User: How can a binder grip a site where a few nonpolar side chains and an exposed strand edge lie among charges of both signs? The target is a bacterial RelE/ParE family toxin from a type II toxin-antitoxin system.

Target sequence: MTYRVEVSRSAARAFERAPKADRLRLERAVDALSKNPRPPGKLVKAIQGSKDAFLRMRVGNCRLTYEVDDTNRMVLILGIIHRKDLEEWLRQRH

Starting 82-residue minibinder: MLTFRFFLLAEMPSGRWRVVFLERYELEDRKEAKRQLERLAFEFIKEFKKRGATEFVIYVTNEKTGETWKKKIDEEDIKKIQ

The two are predicted to dock like this:
């Protein structure tokens, strides 16, 4: 039923440095993703622009980028990025 | 009774962080939350040390007030646990 959640090294650092209010929202988002990595509505979008597709979840002023591996029932959180920095983050991933 | 949320992350050998535990407990006060934190840390550190985990971070949040505190358990602390 639930997905295992792993967090990249860079996303873990971003989480640690996040303001408390953002961290609380991110914790709730992680919990929600473990239960349903593809929630309905406008919170999540697929992002195309590299060889691999990502998902992006809106979490307050942050964007949580992640991949889903349904075979292994895992979510890998790739980035936790302020909304202003998302385009640059996407460019850097190539 | 107050609701405390515990969020435990473990750094694995790959450099990725695994979400080990994310649960809520109904506890009387902050003192009980600290006791629960130590209990959970002991239990999960022993299991994940066997899997090669090198560091743990635990966030505890009082859901009514939003108060959050953090405990980091590093490699030195892990060596003391057999």
């Amino acid at each position: 039923m639930t997905y295992r959640v792993e967090v990249s090294r860079s996303a873990a650092r971003a989480f640690e440095r996040a303001p408390k209010a953002d961290r609380l929202r991110l914790e709730r988002a992680v919990d929600a993703l473990s239960k349903n990595p593809r929630p309905p509505g406008k919170l999540v979008k697929a992002i195309q622009g590299s060889k691999d597709a990502f998902l992006r979840m809106r979490v307050g002023n942050c964007r949580l980028t992640y991949e889903v591996d349904d075979t292994n029932r895992m979510v890998l959180i790739l980035g936790i990025i302020h909304r202003k920095d998302l385009e640059e983050w996407l460019r850097q991933r190539h | 009774m107050l609701t405390f949320r515990f969020f435990l992350l473990a750094e694995m050998p790959s450099g990725r962080w695994r979400v080990v535990f994310l649960e809520r407990y109904e506890l009387e006060d902050r003192k009980e939350a600290k006791r629960q934190l130590e209990r959970l840390a002991f239990e999960f550190i022993k299991e994940f040390k066997k899997r090669g985990a090198t560091e743990f971070v635990i966030y505890v949040t009082n859901e009514k007030t939003g108060e959050t505190w953090k405990k980091k358990i590093d490699e030195e602390d892990i060596k003391k646990i057999q």

Reply: It has to match shape, hydrogen bonds and charge together. The starting binder pairs its second strand with the target's Val5 and Val7, and lays its sheet against the helical surface around the target's Phe15. All structures and binding effects here are computed, not measured.

User: The first trial changes leucine 22 to arginine, in the binder's second strand. The leucine rests against the target's Asp31. What happens?

Reply: The mutation is predicted to diminish binding sharply, and no reliable pose emerges. Despite the nearby acid, arginine may be too long for this spot. The start remains the running best.

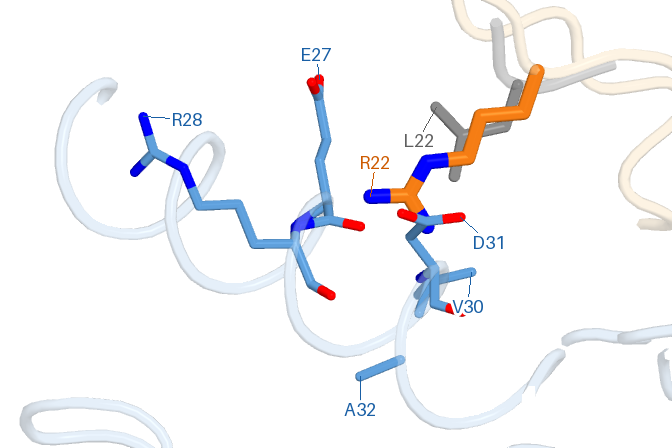
Leucine 22 to arginine, overlaid on the earlier pose near target Glu27 and Asp31, with the old side chain gray, the new orange and target residues blue. Each close-up shows one of several predicted models, with close polar atoms joined by dashes; the text counts only contacts that most of the models share.

User: What about lysine 70 to proline, in strand four? The lysine forms a salt bridge with the target's Glu16.

Reply: That is expected to hurt, and it is dropped. The binder's placement becomes uncertain, plausibly because proline both removes the charge and disrupts the strand's hydrogen bonding.

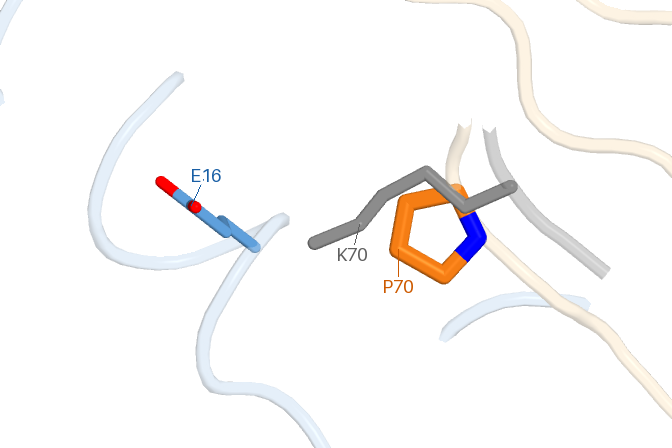
Lysine 70 to proline, beside target Glu16.

User: And arginine 30 to phenylalanine with threonine 68 to alanine? The helix arginine has no lasting target contact, while the threonine, in strand four, grazes the target's Lys20, Arg23 and Leu24.

Reply: The modelled interaction gets stronger, and both mutations are kept. Neither new residue holds onto the target, but contacts shift: binder Arg5 moves its salt bridge from target Glu27 to Asp31, replacing binder Arg24, and binder Thr61 hydrogen-bonds to target Glu27. The sheet may settle differently, though neither mutation can be credited alone.

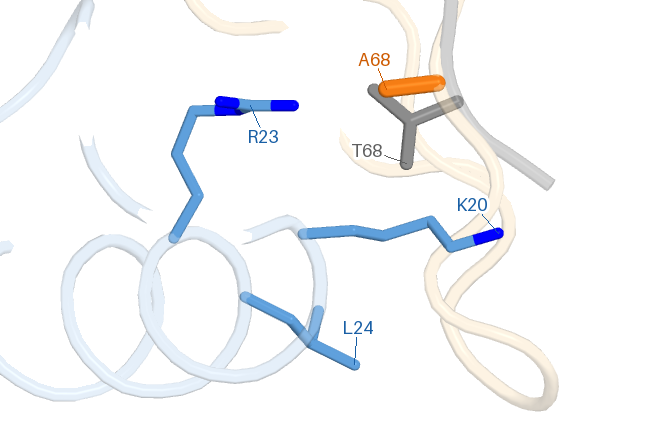
Threonine 68 to alanine, near target Lys20, Arg23 and Leu24.

User: Take arginine 16 to glutamate with tryptophan 17 to arginine, in strand two. Arg16 pairs with target Glu6 and touches Leu76; Trp17 bonds backbone to backbone with target Val7 and covers Ala12.

Reply: The pair is expected to hurt badly and is discarded. No dependable pose remains. Repulsion from target Glu6 and loss of aromatic packing could each contribute.

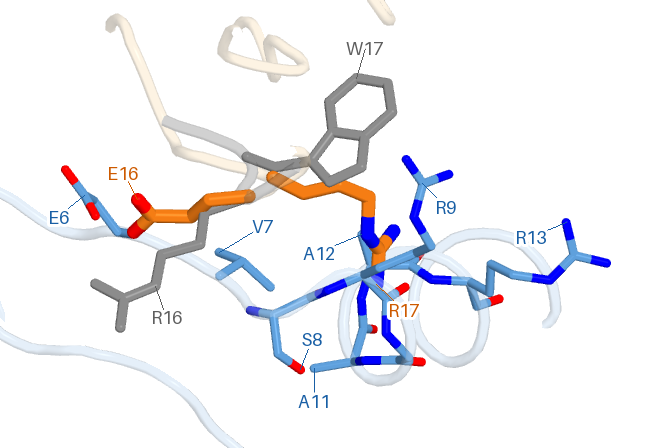
Arginine 16 to glutamate and tryptophan 17 to arginine, overlaid on the earlier pose near target Glu6, Val7 and Ala12.

User: How does glutamate 63 to aspartate fare? This loop residue makes a salt bridge and a backbone hydrogen bond with target Arg28.

Reply: The modelled interaction gets much weaker, so Glu63 stays. The docking is uncertain, but with the charge preserved, aspartate's shorter reach is the likely cause.

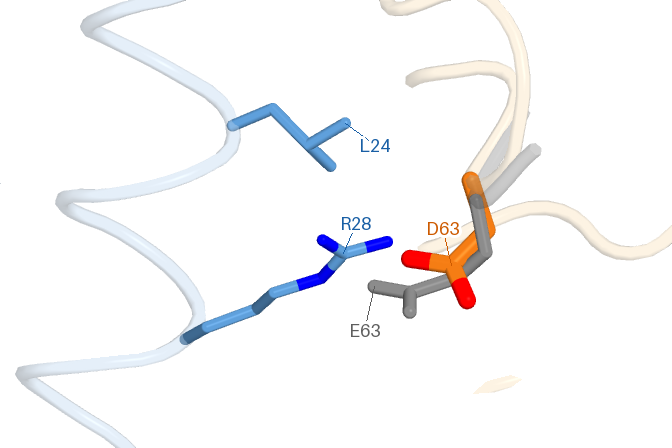
Glutamate 63 to aspartate, near target Leu24 and Arg28.

User: And tyrosine 59 to phenylalanine, in strand three, where the ring lies against target Phe15 and Arg23?

Reply: Predicted binding is about the same, and the tyrosine stays. Phenylalanine keeps both contacts and adds target Glu16, suggesting the hydroxyl is dispensable.

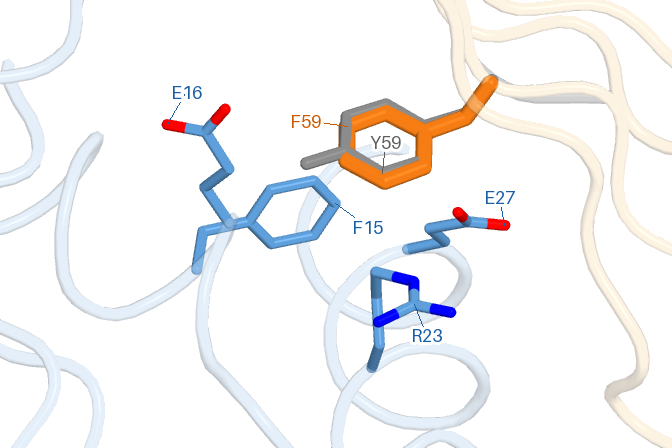
Tyrosine 59 to phenylalanine, among target Phe15, Glu16 and Arg23.

User: What of arginine 5 to tyrosine with valine 19 to tryptophan? Arg5, in strand one, touches target Glu27 and pairs with Asp31. Val19, in strand two, meets target Val5 through backbone and side chain.

Reply: Together they are predicted to diminish binding greatly, and neither is kept. The complex has no clear arrangement. The lost salt bridge, crowding at the paired strands, or both could be responsible.

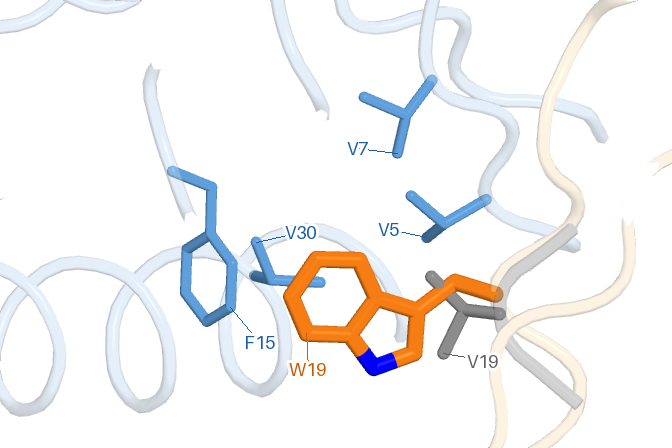
Valine 19 to tryptophan, near target Val5, Val7, Phe15 and Val30.

User: Suppose the only mutation is arginine 5 to lysine, at that same contact with target Glu27 and Asp31?

Reply: It is expected to hurt severely, so Arg5 remains. No trustworthy pose forms. Positive charge alone seems insufficient; arginine's reach and broad hydrogen-bonding tip probably matter.

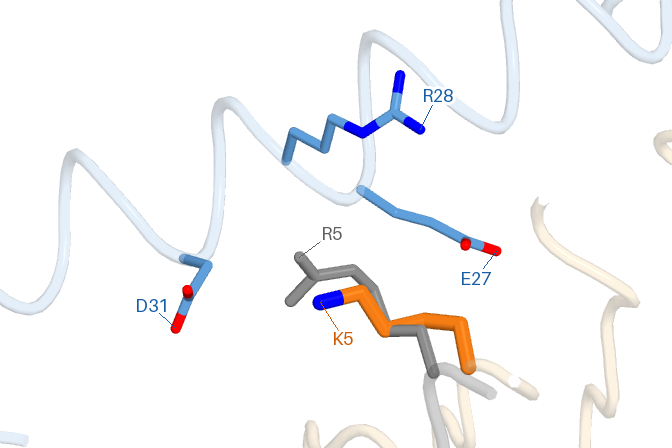
Arginine 5 to lysine, near target Glu27, Arg28 and Asp31.

User: What does tyrosine 59 to arginine do, replacing the ring against target Phe15 and Arg23?

Reply: The modelled interaction holds about level, leaving the running best unchanged. Arginine still touches target Phe15 and forms salt bridges with Glu16 and Glu27, gains perhaps offset by the like charge of target Arg23.

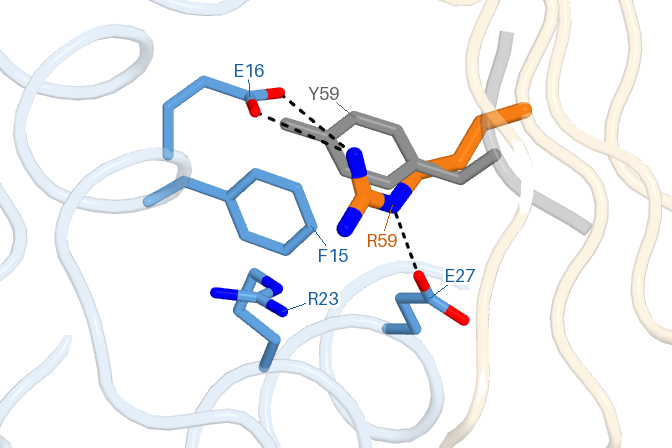
Tyrosine 59 to arginine, among target Phe15, Glu16, Arg23 and Glu27.

User: Consider phenylalanine 7 to histidine with threonine 61 to lysine. Phe7, in strand one, sits against target Phe15 and Glu27; Thr61, in strand three, hydrogen-bonds to that glutamate.

Reply: The modelled interaction becomes far weaker, and both are dropped. The binding geometry is unresolved. A more polar ring and a long charged neighbor may spoil the packing, but their effects cannot be separated.

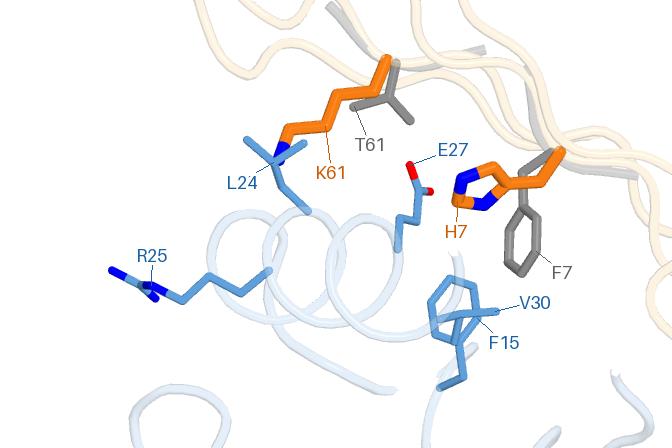
Phenylalanine 7 to histidine and threonine 61 to lysine, overlaid on the earlier pose near target Phe15, Leu24 and Glu27.

User: And arginine 16 to tyrosine, where the arginine meets target Glu6 and Leu76?

Reply: Little change in binding is predicted, and Arg16 stays. Tyrosine lies across target Glu6, Val7, Ser8 and Leu76, so packing apparently can replace the salt bridge.

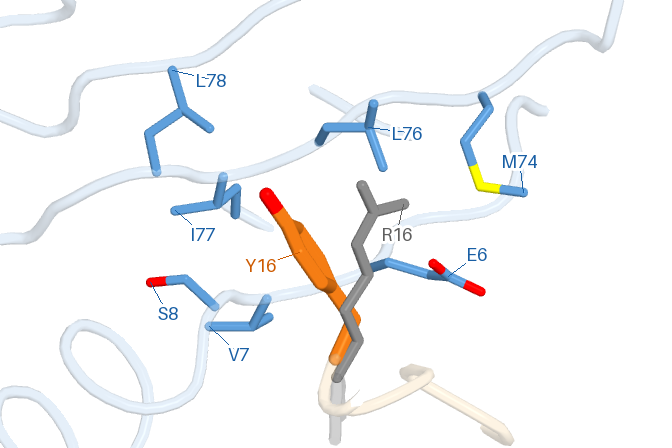
Arginine 16 to tyrosine, near target Glu6, Val7, Ser8 and Leu76.

User: How about tryptophan 17 to tyrosine, at the contact with target Val7 and Ala12?

Reply: This is predicted to boost binding and joins the running best. Tyrosine preserves the backbone bond and the Ala12 contact while also meeting target Arg9. The smaller ring may fit more snugly there.

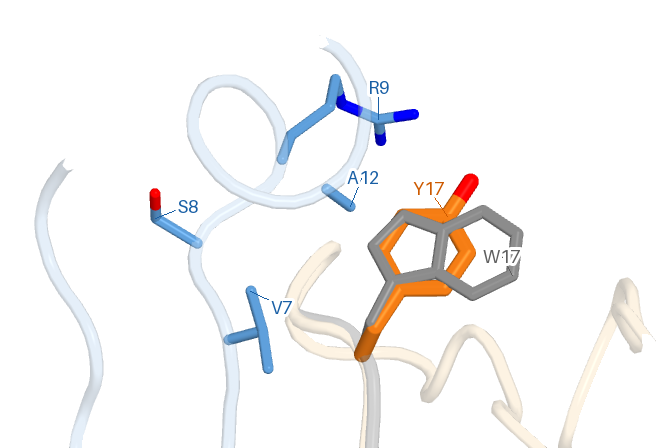
Tryptophan 17 to tyrosine, near target Val7, Arg9 and Ala12.

User: What about leucine 22 to asparagine? The leucine now touches target Val30 and Asp31.

Reply: It is expected to help and is carried forward. Asparagine hydrogen-bonds to the backbone of target Glu27. Binder Val19 reaches target Val30, and binder Thr61 trades its bond with target Glu27 for contact with Leu24. A short polar group probably suits a spot that long arginine does not.

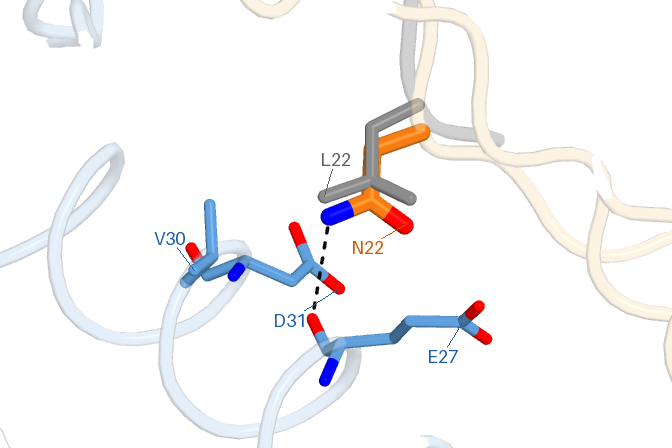
Leucine 22 to asparagine, near target Glu27, Val30 and Asp31.

User: And glycine 66 to lysine, in strand four? The glycine only brushes target Lys20 and Leu24.

Reply: Predicted binding hardly moves, so glycine stays. Lysine rests on target Leu24, a contact perhaps too peripheral to matter.

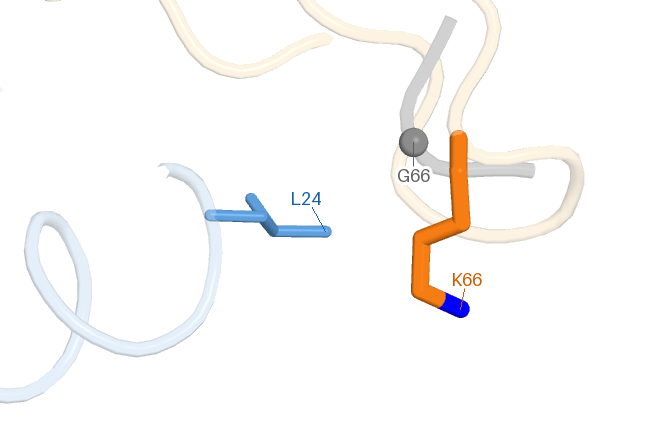
Glycine 66 to lysine, beside target Leu24.

User: What follows from asparagine 22 to glutamine with glutamate 63 to aspartate? Asn22 bonds to target Glu27's backbone, and Glu63 engages target Arg28 and Leu24.

Reply: They are predicted to diminish binding steeply, and neither is retained. No convincing pose appears. The aspartate was very costly alone and could explain this, leaving glutamine's effect unknown.

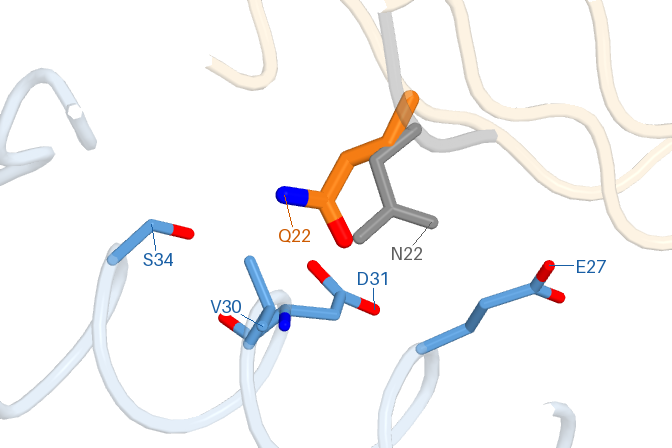
Asparagine 22 to glutamine, overlaid on the earlier pose near target Glu27, Val30 and Asp31.

User: And lysine 49 to alanine with tyrosine 59 to phenylalanine? The helix lysine has no persistent target contact; the tyrosine still touches target Phe15 and Arg23.

Reply: The modelled interaction is essentially unchanged, and the running best stands. Ala49 makes no lasting contact, and Phe59 again adds target Glu16, consistent with a tolerant position.

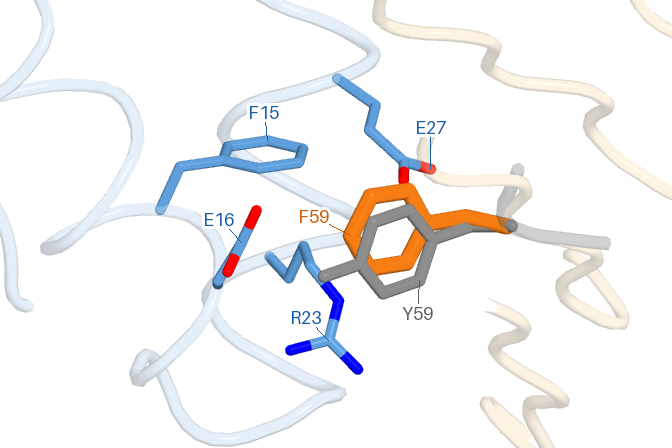
Tyrosine 59 to phenylalanine, near target Phe15, Glu16 and Arg23.

User: What about tyrosine 17 to lysine? The tyrosine pairs with target Val7's backbone and lies against Arg9 and Ala12.

Reply: That is expected to hurt greatly, so Tyr17 stays. The binder's position becomes unclear. Lysine probably sacrifices ring packing while bringing positive charge near target Arg9.

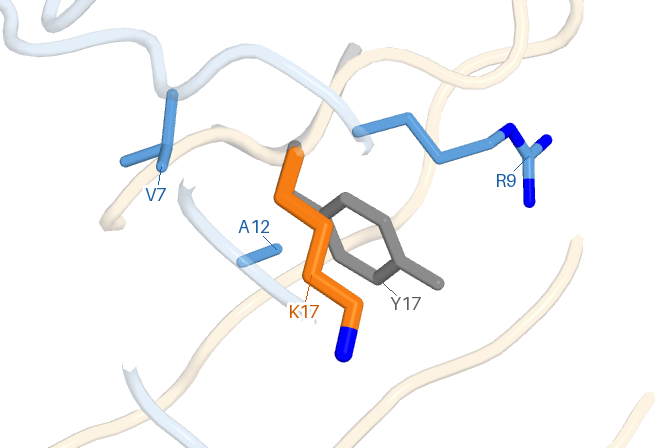
Tyrosine 17 to lysine, overlaid on the earlier pose near target Val7, Arg9 and Ala12.

User: Which design is best overall?

Reply: The one combining arginine 30 to phenylalanine, threonine 68 to alanine, tryptophan 17 to tyrosine and leucine 22 to asparagine. Its predicted binding is far stronger than the start's, and its interface is modelled with confidence.

Final sequence: MLTFRFFLLAEMPSGRYRVVFNERYELEDFKEAKRQLERLAFEFIKEFKKRGATEFVIYVTNEKTGEAWKKKIDEEDIKKIQ

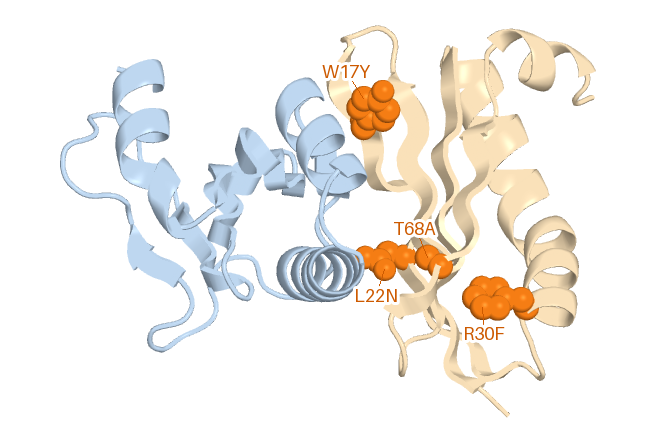
The final complex, with the target pale blue, the binder pale orange and side chains that differ from the start as orange spheres.

User: What does this target want from a binder?

Reply: The predictions favor a strand paired with target Val7 and Val5 through binder positions 17 and 19. Position 17 suits an aromatic ring, tyrosine over tryptophan, and position 22 a short hydrogen-bond donor. Binder Arg5 and Glu63 appear to need their full reach to target Asp31 and Arg28, respectively. Binder Phe7 and Val19 cover nonpolar surface, though neither is mutated alone, and Lys70 pairs with target Glu16. Binder positions 16 and 59 accept either arginine or an aromatic ring.

The predictions argue against lysine at 5, aspartate at 63, positive charge at 17, arginine at 22 and proline at 70. Extra contacts alone do not ensure a predicted gain, and preserving a charge does not make a mutation safe.